Student: The target is a bifunctional inhibitor/plant lipid transfer protein/seed storage helical domain-containing protein from Andropogoneae: MMYTKVILRLMAFSLVFSMLVTHQACGEEDCYEDKEAVKSRCKKSINIVGNFVEPTAKCCEKVRASNMACICRKITAKEQLLVLSVVKLVQVARKCGNPVAAGSKCGIWTIPPAVGAQA

The starting nanobody, numbered sequentially, is: EVQLVESGGGVVQPGGSLRLSCVASRIIVSLAVMAWYRQTPGNQRDWLATILPSGKTYYADSVKGRFTVSRDNAKNTVYLQMNSLRPEDTALYYCRDALGNYWGQGTLVTVSS

Tutor: All structures here are models, and every effect on binding is predicted from them rather than measured.

Student: What does the first trial, V33I in the binder's CDR1, do?

Tutor: It ranks higher and becomes the incumbent. Val33 rests against target Ile48, whereas Ile33 reaches target Leu81, and binder Leu52 takes up contact with Ile48. One extra carbon probably lets the binder cover both hydrophobic side chains.

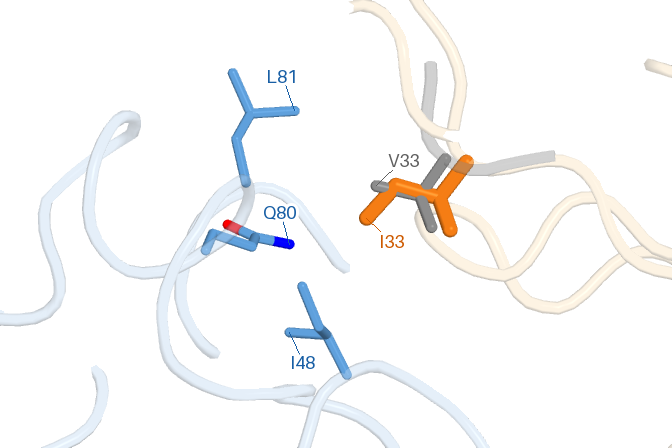
V33I near target Ile48, Gln80 and Leu81, with the old side chain gray, the new one orange and target residues blue. These views use one predicted model apiece and draw its polar contacts as dashes; some don't hold up in repeat predictions, and the text doesn't count them.

Student: What about L52F in CDR2?

Tutor: Predicted affinity is much lower. The ring keeps leucine's contact with target Ile48 and adds Val49. Binder Ile33 and Trp47 also gain contacts, while Thr50 loses target Val49. These shifts do not explain so large a drop.

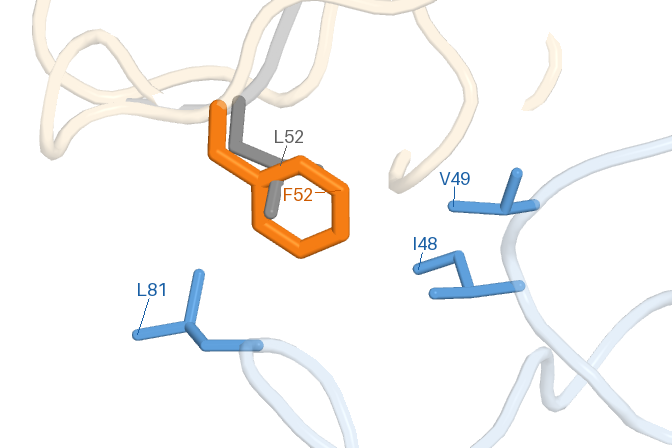
L52F beside target Ile48, Val49 and Leu81.

Student: And L52E, Y58P and G100L together?

Tutor: That ranks worse, and the binder sits differently. Glu52 and Pro58 give up the packing on target Ile48 and Val49. In CDR3, Gly100's backbone hydrogen bond to target Trp109 disappears, and Leu100 only grazes Val87 and Trp109. Charge and proline may suit the hydrophobic loop poorly, but no mutation can be singled out.

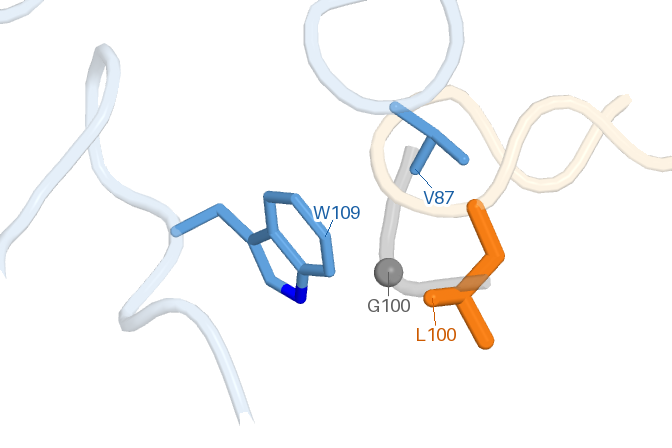
G100L with target Val87 and Trp109.

Student: How does N101W in CDR3 fare?

Tutor: It is predicted to weaken binding greatly. Asn101 lies against target Val87 and Trp109; tryptophan keeps Val87 but reaches toward Pro112, Ala114 and Val115. Binder Leu99 meanwhile leaves target Gln80 and Leu81 for Trp109, suggesting that the bulky ring pulls CDR3 out of place.

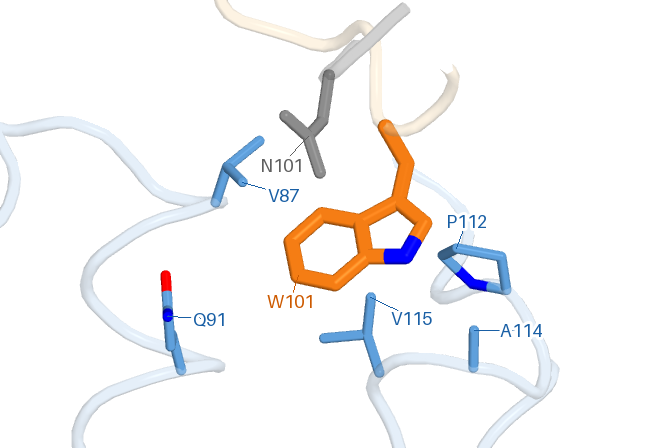
N101W near target Val87, Pro112, Ala114 and Val115, with the old binder laid onto the new pose.

Student: What happens with L31V in CDR1?

Tutor: The ranking is essentially unchanged, so Leu31 stays. Either side chain only brushes target Leu81, leaving little to gain or lose.

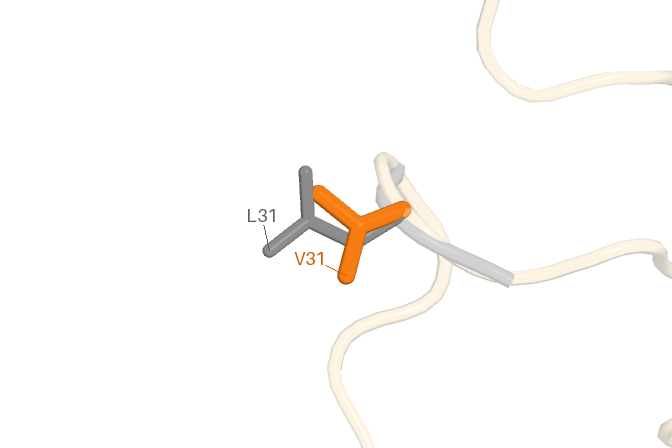
L31V, with no target residue close enough to draw.

Student: Suppose L52A comes with R96F and A98Y in CDR3?

Tutor: The design ranks far lower, with no reliable placement on the target. In the incumbent, Leu52 meets target Ile48, while Arg96 and Ala98 skim Val87. Removing packing and adding two rings could each hurt, but their effects cannot be separated.

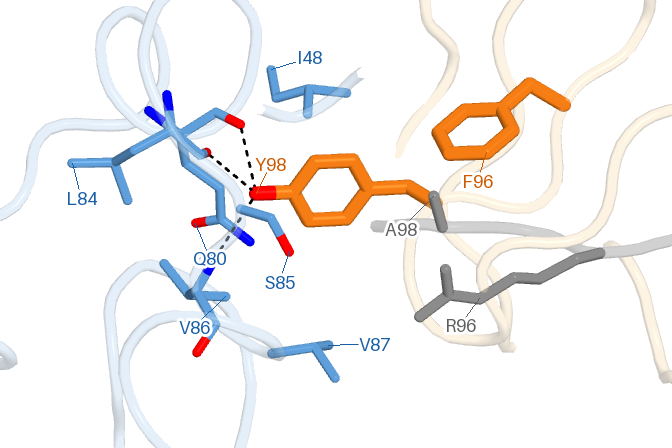
A98Y and R96F near target Ile48, Ser85 and Val87.

Student: What does T50S in CDR2 do?

Tutor: Predicted affinity is lower. Serine still touches target Val49, and binder Trp47 gains contact there. Threonine's methyl group may give a closer fit, though the contacts show no clear loss.

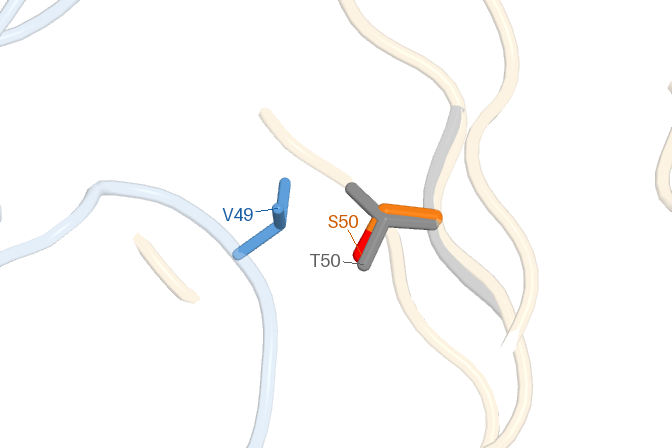
T50S beside target Val49.

Student: How about L31F, R96Y and A98L?

Tutor: Together they rank far worse. Phe31 loses leucine's faint contact with target Leu81, and Tyr96, like arginine, hardly meets Val87. Leu98 reaches target Ile48 and Ser85, but binder Leu99 loses Leu81. The new bulk may disturb CDR3, though blame cannot be assigned.

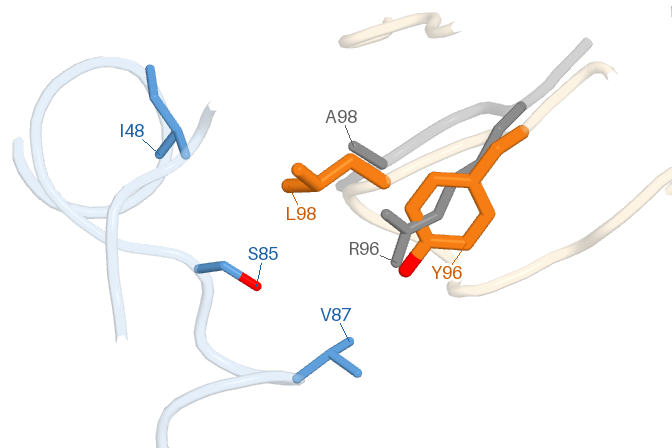
A98L and R96Y with target Ile48, Ser85 and Val87.

Student: And G100L alone?

Tutor: This is predicted to strengthen binding, and it joins V33I in the incumbent. Leu100 keeps glycine's backbone hydrogen bond to target Trp109 and adds packing against Ile108, which binder Leu99 now touches too. The added hydrophobic contact probably helps, a benefit not seen alongside L52E and Y58P.

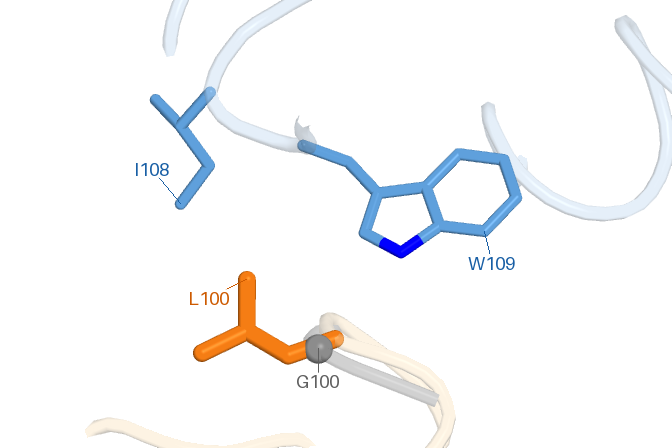
G100L beside target Ile108 and Trp109.

Student: What comes of T50Q, L100W and N101F?

Tutor: They rank much lower, and the complex cannot be modelled with confidence. All three enlarge residues already in contact: Thr50 with target Val49, Leu100 with Ile108 and Trp109, and Asn101 with Val87 and Trp109. Crowding is plausible, but its source is unresolved.

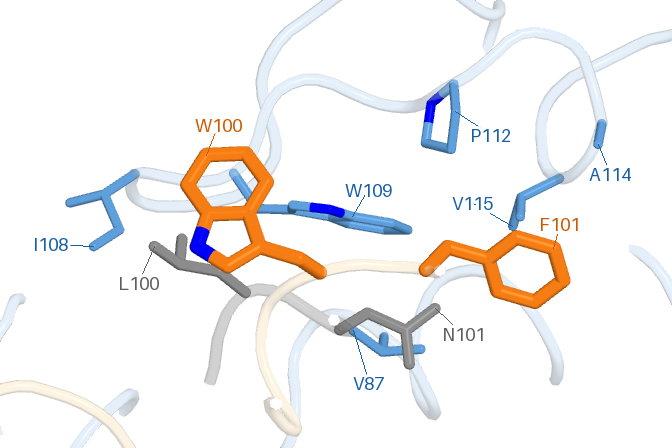
N101F and L100W near target Val87, Ile108 and Trp109.

Student: What about L99W?

Tutor: Predicted affinity is far lower. Leu99 fits against target Gln80, Leu81 and Ile108; tryptophan keeps Gln80 and Ile108 but loses Leu81. The broad, rigid ring seems a poor match for this space.

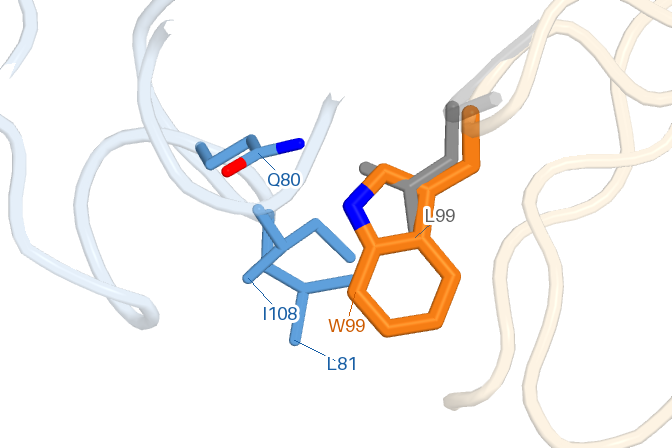
L99W among target Gln80, Leu81 and Ile108.

Student: And T50I, L52V and L99I?

Tutor: The design ranks far worse and adopts another pose. Binder position 50 trades target Val49 for Leu81, Val52 no longer holds Ile48, and Ile99 keeps Ile108 but exchanges Gln80 and Leu81 for Trp109. All three new residues are hydrophobic, so shape evidently matters too.

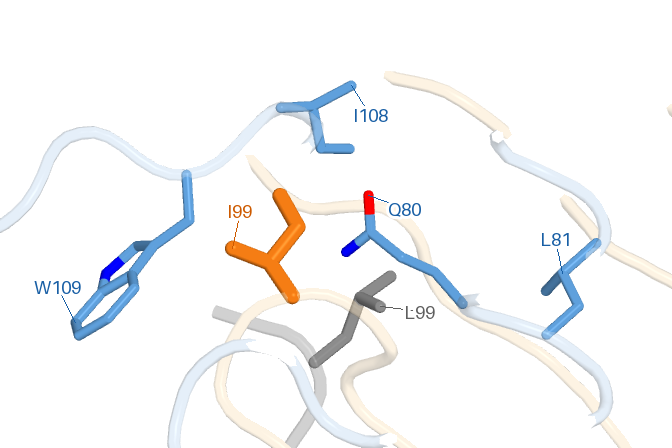
L99I with target Gln80, Leu81, Ile108 and Trp109.

Student: How do L52F, A98V and L99Q fare?

Tutor: Predicted affinity is higher, and all three enter the incumbent. Gln99 gives up leucine's contact with target Leu81, still packs against Gln80 and Ile108, and hydrogen-bonds to the backbone of Gln80, Leu84 and Val86. Its amide can both donate and accept hydrogen bonds, which leucine's side chain cannot. Phe52 spans target Ile48 and Val49, Val98 lightly touches Ile48 and Val87, and binder Ile33 regains Ile48.

The new bonds are an appealing explanation, but the gain belongs to the group. L52F alone ranks far worse in the earlier design, so it may be either helped or outweighed here.

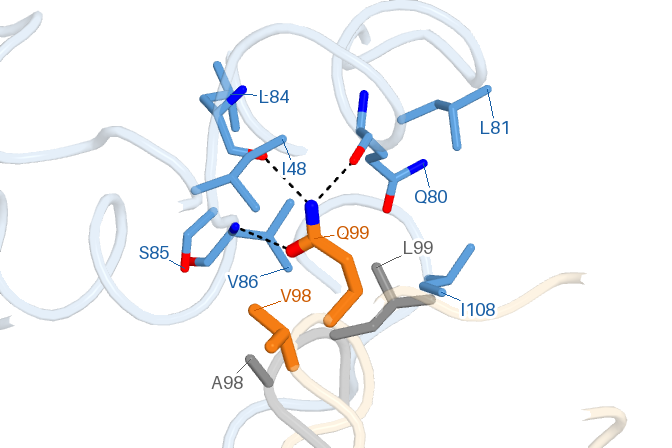
L99Q and A98V near target Ile48, Gln80, Leu84, Val86 and Ile108.

Student: What follows from I33L, R96Y and Q99S?

Tutor: They are predicted to weaken binding sharply. Leu33 keeps target Ile48 but loses Leu81, and Tyr96 remains marginal at Val87. Short Ser99 has just a backbone hydrogen bond to Gln80 in place of glutamine's network. Binder Phe52 gains target Leu82, but the losses at 33 and 99 could both outweigh that.

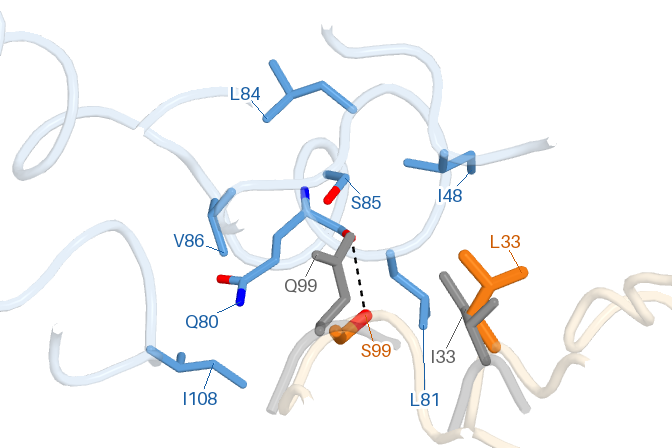
Q99S and I33L with target Ile48, Gln80, Leu81, Leu84 and Val86.

Student: And I33Q?

Tutor: It ranks far lower, with no dependable pose. Ile33 bridges target Ile48 and Leu81, and a polar amide there would probably shed water without finding hydrogen-bond partners.

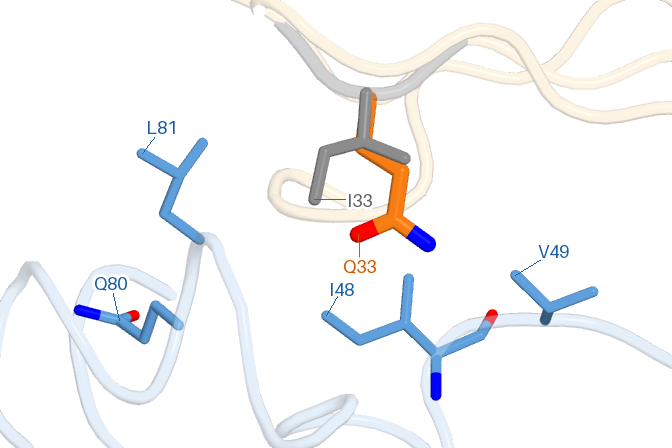
I33Q near target Ile48 and Leu81, with the variant laid onto the earlier design's pose.

Student: What does T50N do?

Tutor: Predicted affinity is about the same, and Thr50 stays. Threonine packs against target Val49, while asparagine only skims Ile48 and Val49. Close packing here seems dispensable in this design, so a lost methyl is at best a partial explanation for serine's result.

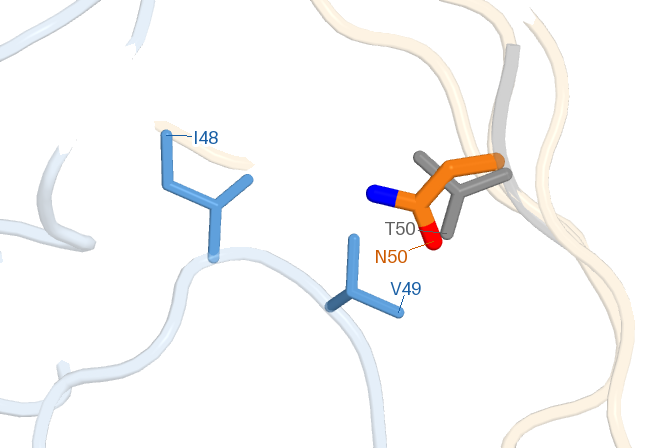
T50N beside target Ile48 and Val49.

Student: How about Q99H?

Tutor: That ranks much worse. Histidine keeps the packing and hydrogen bond with target Gln80 and adds Ile48, but loses Ile108 and the bonds to Leu84 and Val86. Binder Thr50 also loses target Val49, although Leu100 recovers its backbone bond to Trp109. A rigid ring apparently cannot place its polar atoms as glutamine does, which supports the value of that network.

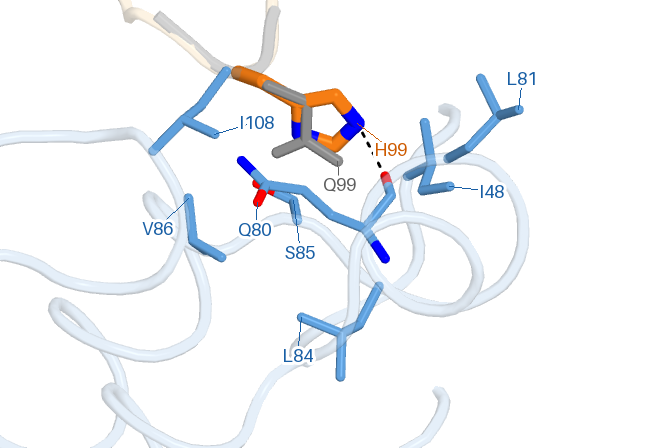
Q99H among target Ile48, Gln80, Leu84, Val86 and Ile108.

Student: And Y58F in CDR2?

Tutor: The ranking holds steady, and Tyr58 is retained. Both rings lie against target Val49, so the hydroxyl seems to contribute little.

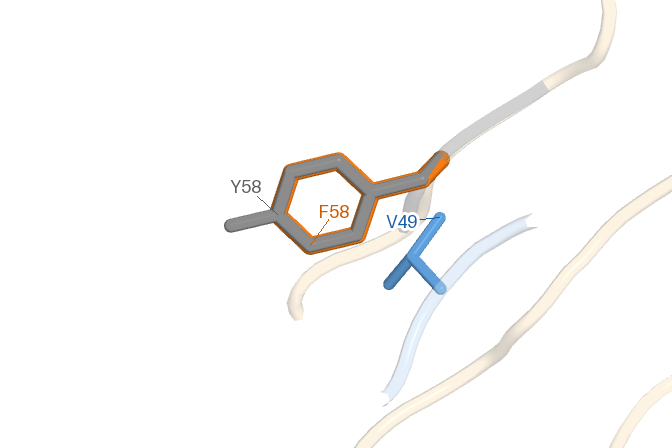
Y58F beside target Val49.

Student: What happens with T50F?

Tutor: Predicted affinity is much lower, and no convincing pose emerges. Where threonine meets target Val49, there is probably too little room for a phenyl ring.

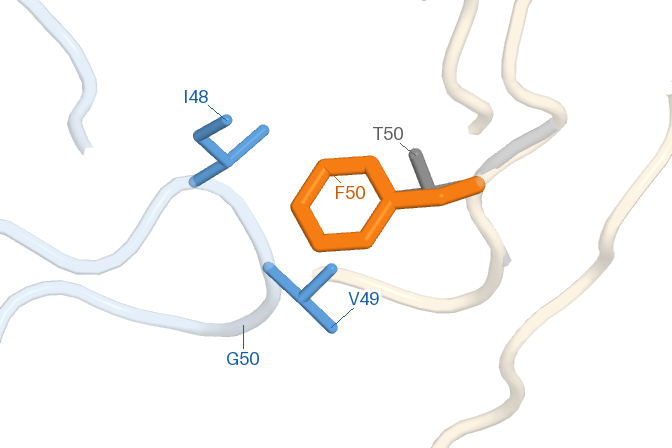
T50F near target Ile48, Val49 and Gly50, with the variant laid onto the earlier design's pose.

Student: Which design is best overall?

Tutor: The one carrying V33I, L52F, A98V, L99Q and G100L. It ranks far better than the start, with a confidently modelled interface: EVQLVESGGGVVQPGGSLRLSCVASRIIVSLAIMAWYRQTPGNQRDWLATIFPSGKTYYADSVKGRFTVSRDNAKNTVYLQMNSLRPEDTALYYCRDVQLNYWGQGTLVTVSS

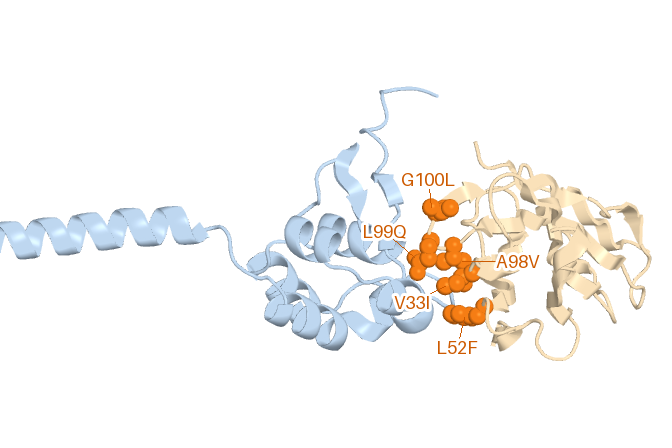
The final complex, with the target pale blue, the binder pale orange and side chains that differ from the start as orange spheres.

Student: So what does this target want from a binder?

Tutor: The predictions favor hydrophobic cover for target Ile48, Val49 and Leu81. On the binder, that means isoleucine at 33, an aromatic ring at 58 and a modest residue such as threonine or asparagine at 50. Pro53 also meets target Leu81, and Phe52 is supported only in company with Val98 and Gln99. The framework's Asp46 and Trp47 hydrogen-bond to target Asn51, with Trp47 also packing along that loop, though neither is varied.

In CDR3, the predictions favor glutamine at 99 to reach the backbone of target Gln80, Leu84 and Val86, leucine at 100 against Ile108, and compact asparagine at 101 against Val87 and Trp109. They argue against glutamine at 33, serine or phenylalanine at 50, rings at 99 and tryptophan at 101. Rings at 96 appear only in poorly ranked combinations, so the case against them is less certain.